The target was FlgN, a flagellar biosynthesis protein from Gammaproteobacteria, and the binder was a nanobody. The site lay on a mostly helical surface, formed by the target's N-terminal stretch and a helical segment from further along its chain.

Target sequence: MIEPSLILSLLNKQQEHLQVLLSLLKSELAAISSRDVERLDQGCVSKVQQLELIQQLDQQISELPQLAELKNQSWFSDAVSQLDNLLEQCKEQNEVNRQSVEQSQLVVERFKHEILQNRGKAGLTYTAKGKPAVDSIGKGIKA

Starting nanobody: EVQLVESGGGLVQAGGSLRLSCVASGITIREHPMAWYRQPPGNERDWVATILRPFKVYADSVKGRFTVSRDNAKNTLYLQMNSLEPEDTATYYCWDDDNDIWGQGTLVTVSS

All structures and binding effects here were computed rather than measured, and they may be mistaken. Residues are numbered sequentially along each chain, not by an antibody scheme. Substitutions always belong to the binder, and each variant was compared with its parent, the best design up to that point.

The first variant, T50A/L52Y/V57I, altered CDR2. T50 had rested against target L8, L52 against target L8, S9 and N12, and V57 against target P4, L8 and W75. After these substitutions, the binder was predicted to bind more loosely. It could not be placed reliably on the target, so its contacts were unknown. All three positions bordered target L8, and shrinking one while enlarging the others may have spoiled their shared fit.

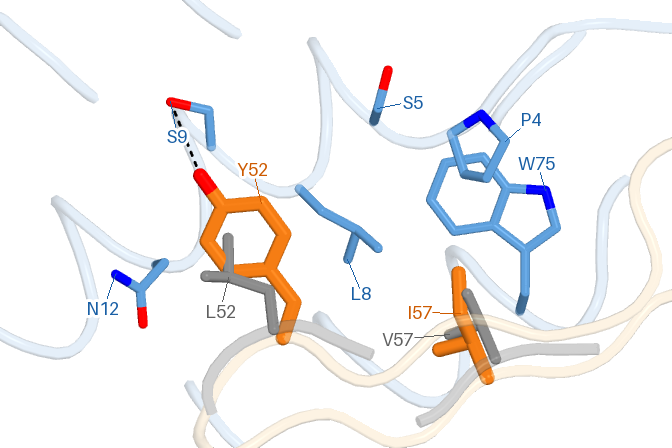
L52Y and V57I near target P4, L8, N12 and W75, with old side chains in gray, new ones in orange and target residues in blue. These views use one predicted model apiece and draw its polar contacts as dashes; the text goes by what most predictions agree on, which may be fewer bonds.

T50K/Y58L/D97T replaced the threonine beside target L8, a CDR2 tyrosine that grazed target W75, and a CDR3 aspartate that touched target S5 close to the like-charged E3. Assessed for binding, this variant came out far weaker than the parent in the prediction, and its position on the target was uncertain. A long, charged lysine may have been a poor neighbor for a leucine, although the three effects could not be separated.

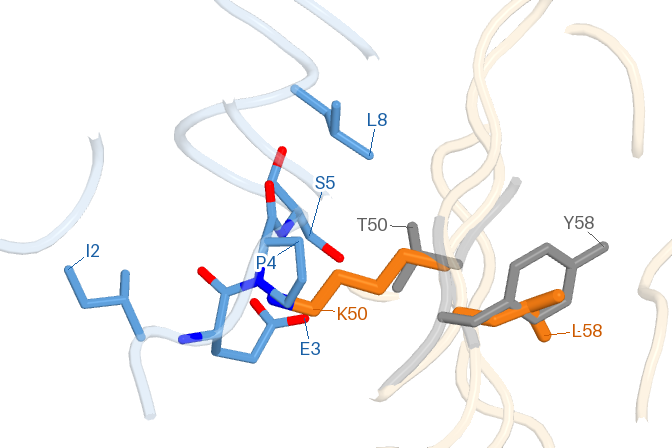
T50K and Y58L near target E3, P4, S5 and L8, with the variant laid onto the parent's pose.

In H32N/R53K/W95G, the CDR1 histidine had made no lasting target contact, R53 in CDR2 had only brushed target N12 and Q15, and W95 in CDR3 had lain against target E3. The prediction made this combination a winner for binding. K53 settled against target N12 and formed a salt bridge with target E16, while neither N32 nor G95 held a steady contact. The new charge pair was the most visible explanation, though the other substitutions may have contributed. All three were carried forward in the new parent.

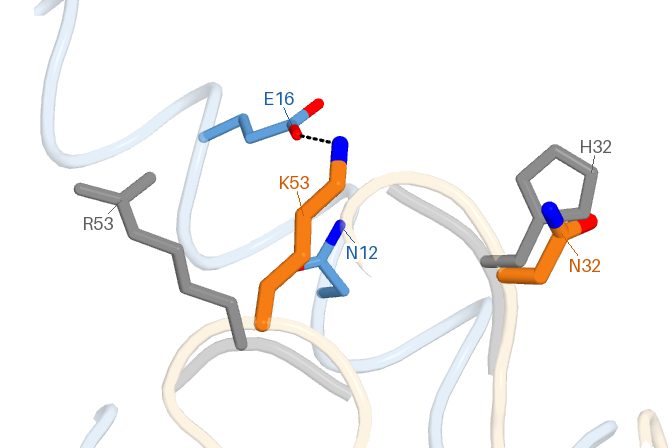
R53K and H32N, shown with target N12 and E16.

T50K/F55M/Y58G changed the residues next to target L8 and W75, together with F55, a CDR2 ring that spread across target L8, L11, N12, Q15, A79, Q82 and L83. Its predicted affinity was far lower than the parent's. K50 stayed against L8 and hydrogen-bonded to target S5, and G58 still skimmed W75. M55 kept most of the ring's neighbors and made a backbone hydrogen bond with target N12, but lost L8. Other contacts appeared, including a backbone hydrogen bond between binder K56 and target Q82, yet K53 lost both N12 and E16. The added hydrogen bonds apparently did not make up for the disturbed packing and missing salt bridge.

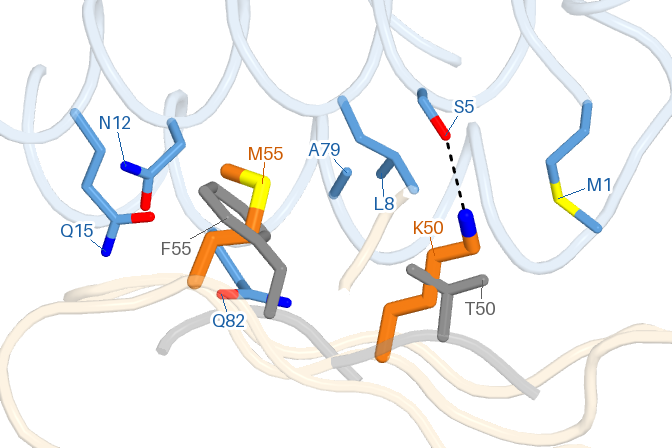
F55M and T50K among target S5, L8, N12, Q15, A79 and Q82.

L52R/F55Y/D97L put polar groups on two hydrophobic residues that met target L8 and N12, and removed the aspartate that hydrogen-bonded to target S5 in this parent. The computed result was far looser binding. R52 hydrogen-bonded to S5 and still touched L8, but left target S9 and N12. Y55 retained only L8 and N12, and L97 hardly reached the target. Binder T50 traded target L8 for a hydrogen bond to target E3, suggesting that the nanobody had shifted and drawn the ring away from the patch between the helices.

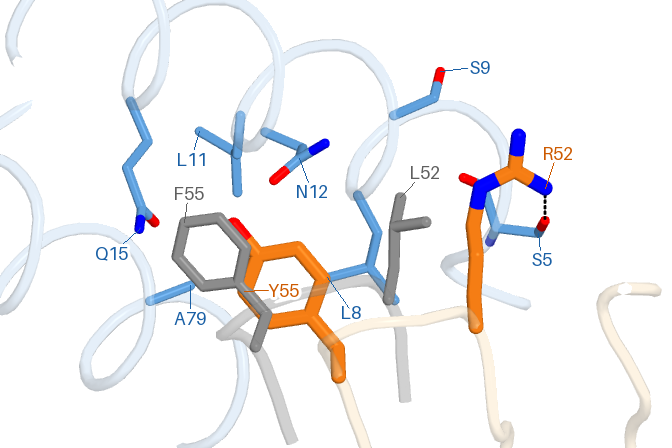
F55Y and L52R with target S5, L8, L11, N12, Q15 and A79.

K53Q/Y58M/D97R replaced the lysine paired with target E16, the tyrosine at the edge of target W75, and the aspartate near target E3 and S5. With these changes, the binder was expected to hold the target far more loosely. R97 formed a salt bridge with E3, but Q53 lost the one with E16 and only grazed target N12, while M58 made slight contact with target M1. Binder W47 also left W75, and F55 left target Q15 and Q82. An attractive charge pair at one end of the site seemingly could not offset losses across the rest.

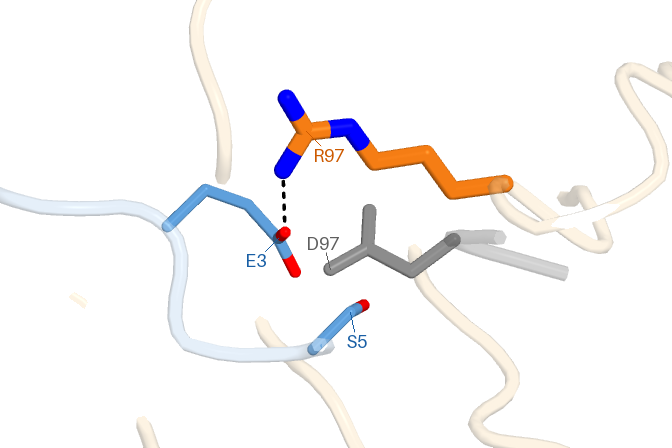
D97R beside target E3 and S5.

P33V/L52I/D97E was chemically more conservative. P33 in CDR1 and D97 had both touched target S5, and L52 had covered target L8, S9 and N12. In the binding assessment, the variant was modelled as far weaker than the parent. V33 and E97 still met S5, but E97 lacked the aspartate's hydrogen bond and kept a negative charge near target E3. I52 lost S9. These small differences did not fully explain so large a drop, and losing the proline's restraint on the loop may also have mattered.

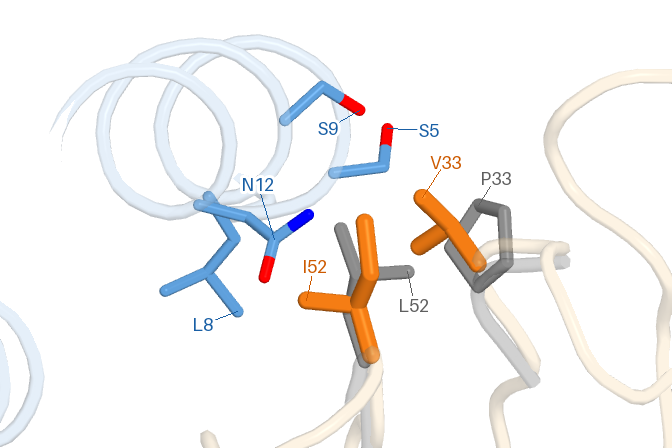
L52I and P33V with target S5, L8, S9 and N12.

T50S/L52V shortened two side chains that lay against target L8, with L52 also reaching target S9 and N12. By the prediction, this pair was a heavy loser for binding. S50 only skimmed target P4, S5 and L8, and V52 kept L8 and S9 but no longer reached N12. Each substitution removed just one carbon, but together they probably left the surface around L8 too loosely covered.

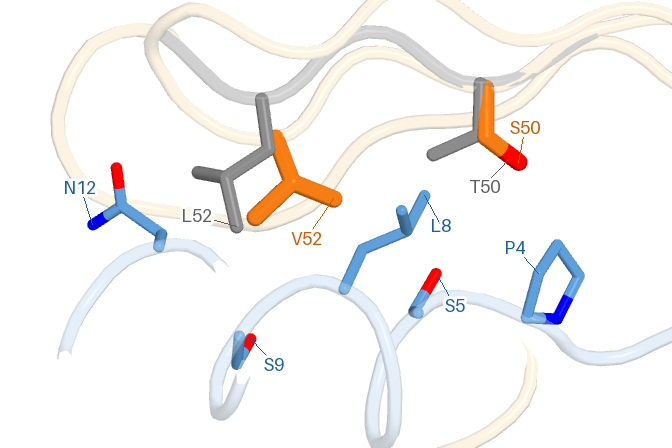
L52V and T50S near target P4, S5, L8, S9 and N12.

P54F/F55S/V57I acted on the CDR2 proline against target Q15, the phenylalanine spanning both helices, and the valine against target L8 and W75. Its affinity appeared far lower than the parent's in the model, and no dependable binding arrangement emerged. Serine could hardly have filled the space of a phenyl ring, and an aromatic residue one position earlier, in place of a loop-shaping proline, was probably no substitute.

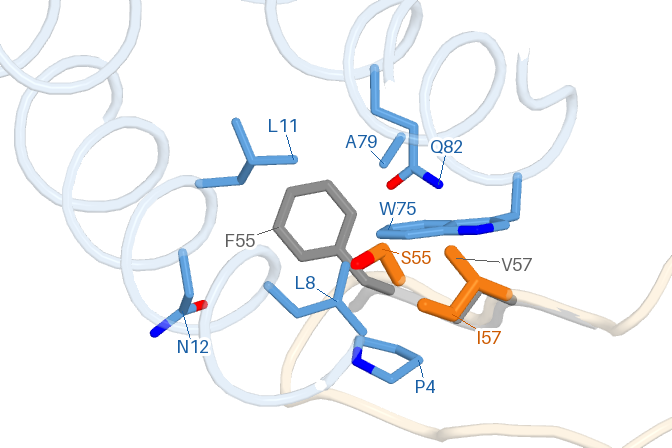
F55S and V57I near target L8, L11, W75, A79 and Q82, with the variant laid onto the parent's pose.

F55V/V57P/D97S changed the same ring and valine, both neighbors of target L8, along with the aspartate bonded to target S5. The calculation pointed to far looser binding and left the docking unresolved. Valine kept position 55 hydrophobic but offered much less reach, and proline at 57 may have distorted the backbone. Any benefit from removing the negative charge at 97 was hidden in the combined result.

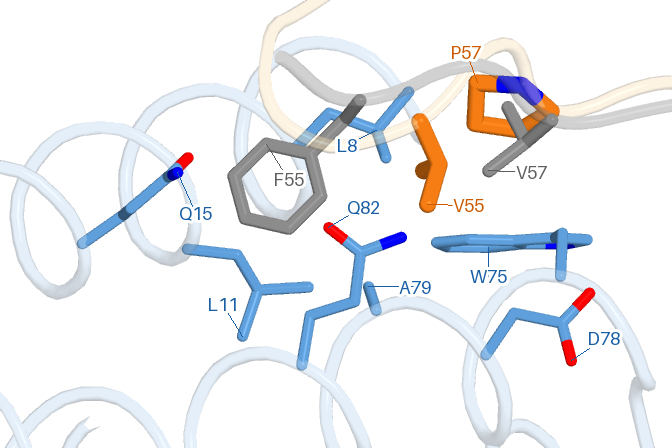
F55V and V57P with target L8, L11, Q15, W75, A79 and Q82.

T50D/K53Q/F55M replaced the threonine on target L8, the lysine on target N12 and E16, and the ring between the helices. After the three substitutions, the binder was likely to bind far more loosely, according to a prediction that could not settle on a placement. Plausibly, a carboxylate was costly to bury beside L8, and glutamine could not supply the charge that had paired with E16.

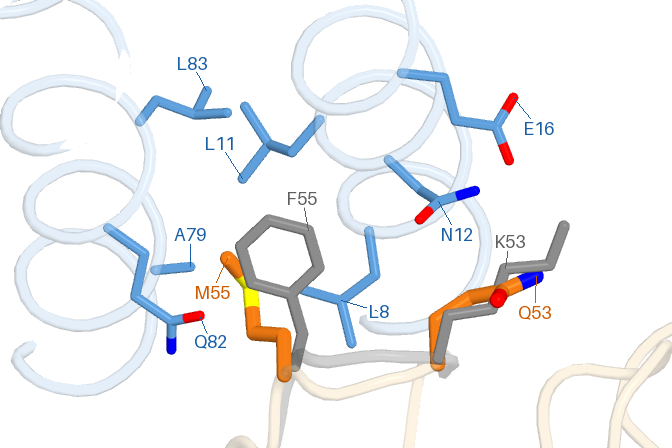
F55M and K53Q near target L8, L11, N12, E16 and L83, with the variant laid onto the parent's pose.

D97N/D98T replaced two adjacent CDR3 aspartates. D97 had hydrogen-bonded to target S5 while sitting near the negative charge of target E3, and D98 had lightly touched target S5 and S9. When binding was assessed, the variant was predicted to be stronger than the parent. N97 lay against E3 and hydrogen-bonded to it, while T98 stayed at the margin, near target S5 and L6. Asparagine is about the size of aspartate but is neutral and can donate a hydrogen bond, so it probably turned a repulsion into an attraction. Removing the second charge may have helped too. This variant became the parent, with both substitutions retained.

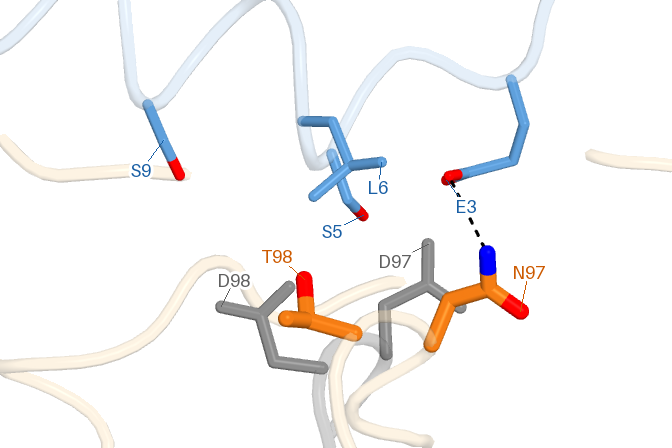
D97N and D98T with target E3, S5, L6 and S9.

P54Y/F55H/N97D exchanged the proline on target Q15 and the broadly contacting phenylalanine, and reverted the asparagine bonded to target E3. On the computed evidence it was a loser for binding by a wide margin, with no trustworthy structure of the complex. Aspartate presumably restored the repulsion with E3, while histidine offered a smaller, more polar ring to a patch rich in leucine.

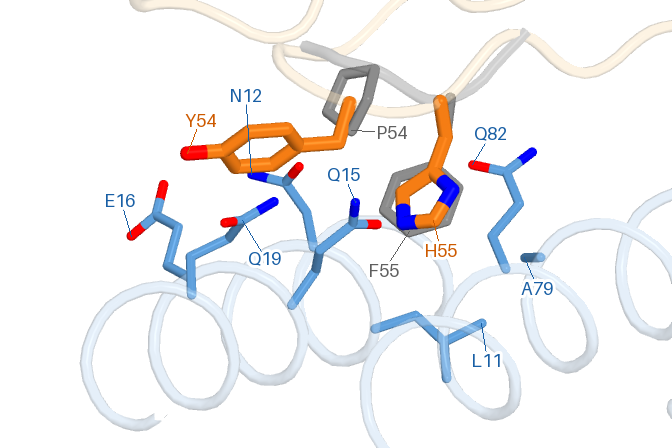
F55H and P54Y near target L11, N12, Q15, E16, A79 and Q82.

In P33T/F55Q/N97K, the outgoing residues had touched target S5, the patch between the helices, and target E3, respectively. The variant's expected affinity fell far below the parent's. T33 kept S5, and K97 reached S5 and made a salt bridge with E3, but Q55 retained only target L8. Binder W47 moved from target W75 to E3, and binder Y37 lost its hydrogen bond to E3. As with arginine at 97, the salt bridge came with a rearranged interface, and here the loss of the ring's packing probably outweighed it.

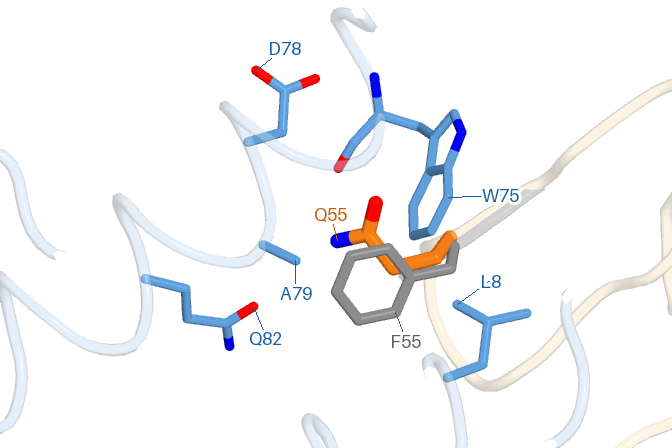
F55Q near target L8, W75, D78, A79 and Q82, with the parent binder laid onto the new pose.

P33K/K53R replaced the proline against target S5 and returned the lysine paired with target E16 to the original arginine. The modelled outcome was far looser binding, and the nanobody's placement was too uncertain to read contacts from. Arginine had not formed that salt bridge in the starting design, so positive charge alone may not have been enough at 53. The lysine at 33 could equally have caused the loss.

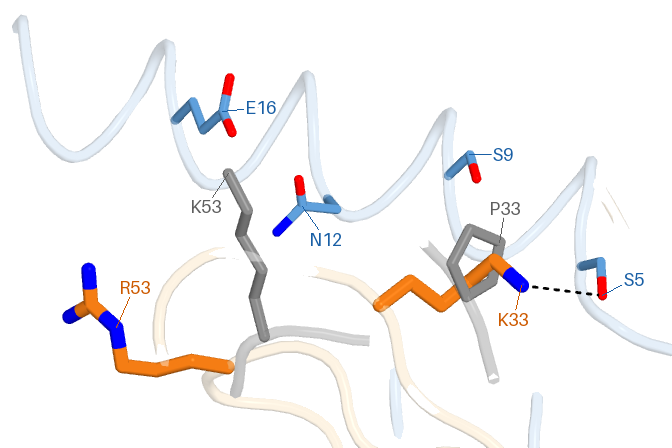
P33K and K53R with target S5, S9, N12 and E16.

P33L/V57T changed the same proline, along with the valine nestled against target P4, L8 and W75. Following these substitutions, predicted binding was much looser, and the model gave no reliable view of the interface. Threonine resembles valine in shape but would have brought a hydroxyl into nonpolar surroundings, while leucine may have crowded target S5 or relaxed CDR1.

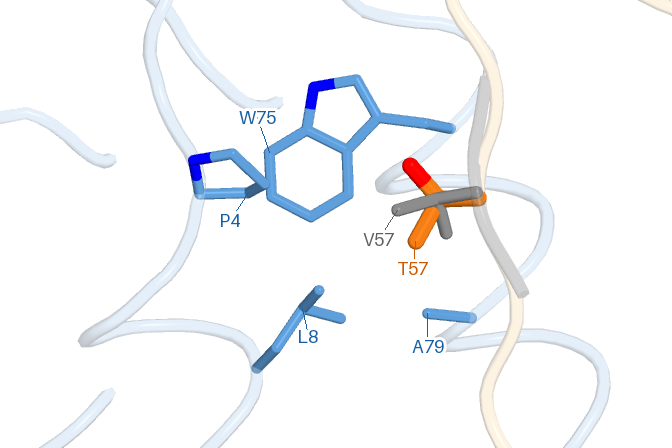
V57T near target P4, L8, W75 and A79.

K53N/F55M altered two CDR2 residues, one engaging target N12 and E16 and the other bridging the helices. Evaluated against the target, the variant was computed to bind far less strongly than the parent. N53 made a backbone hydrogen bond with N12 but gave up the salt bridge. M55 still met target L11, N12, Q15, A79 and L83, but not L8 or Q82. A flexible methionine seemed to cover this patch less completely than a flat ring, though the lost charge pair may have mattered as much.

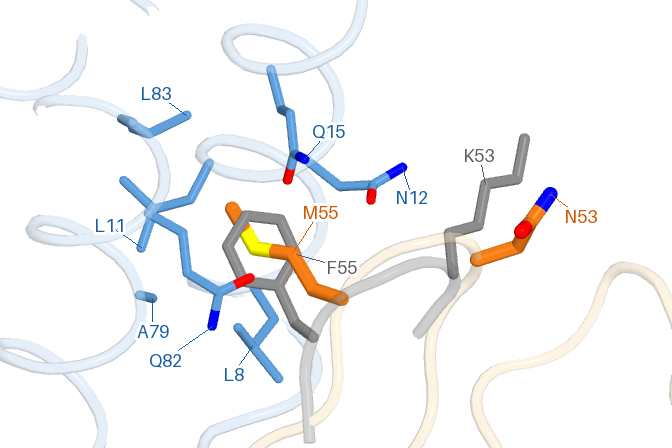
F55M and K53N with target L8, L11, N12, Q15, A79, Q82 and L83.

P33Q/F55Y replaced the proline on target S5 and added a hydroxyl to the ring whose neighbors included target L11 and L83. The prediction marked it as a large loss for binding. Q33 hydrogen-bonded to the backbone of S5 and Y55 to target Q15, but the ring lost L11 and L83, and binder N97 let go of target E3. Both tyrosine variants lost those two leucines, suggesting that the hydroxyl kept the ring from seating against them.

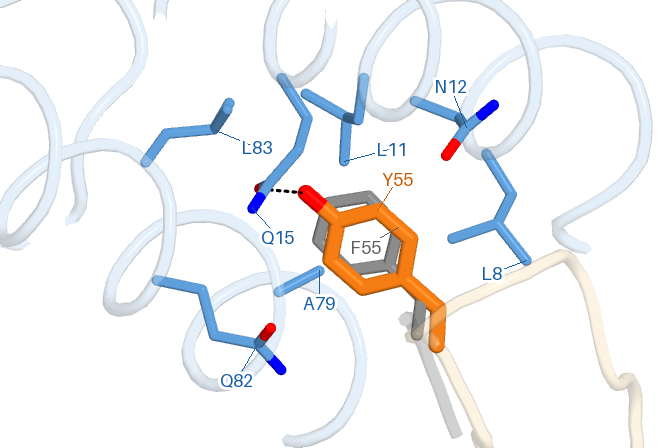
F55Y among target L8, L11, N12, Q15, A79, Q82 and L83.

The best design overall therefore carried H32N/R53K/W95G/D97N/D98T. It was predicted to bind far better than the starting nanobody, with moderate confidence in the modelled interface.

Final nanobody: EVQLVESGGGLVQAGGSLRLSCVASGITIRENPMAWYRQPPGNERDWVATILKPFKVYADSVKGRFTVSRDNAKNTLYLQMNSLEPEDTATYYCGDNTNDIWGQGTLVTVSS

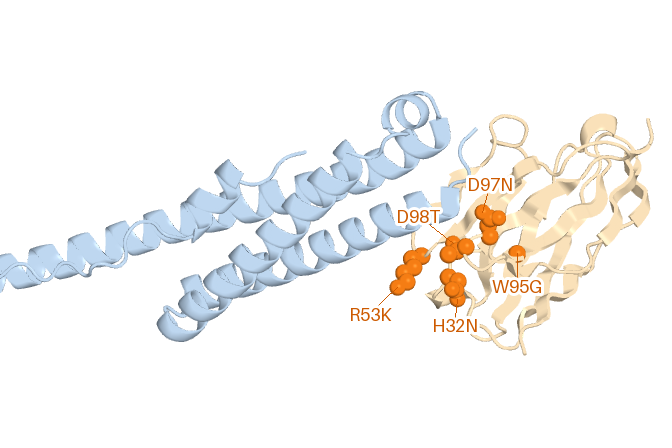
The whole final complex, with the target in pale blue, the binder in pale orange and the side chains that differ from the start as orange spheres.

For this target, the predictions favored a closely fitted, largely nonpolar CDR2. Binder F55 spanned the helices and reached target L8, L11 and L83, while T50, L52 and V57 enclosed L8. Binder P33 and P54 rested on target S5 and Q15. Every variant that changed any of these positions fared worse, although substitutions always came in groups, so individual requirements remained inferences. The framework contributed through residues that were never varied: W47 against target M1, P4 and W75, Y37 bonded to target E3, D60 and K63 bonded to target S74, and K63 paired with target D78.

At the acidic edges of the site, the predictions favored lysine at binder position 53, facing target E16, and a compact, neutral hydrogen-bond donor such as asparagine at 97, facing target E3. They argued against negative charge near E3, against smaller, bulkier or more polar side chains around L8, and against giving up the phenylalanine's packing for extra hydrogen bonds or salt bridges.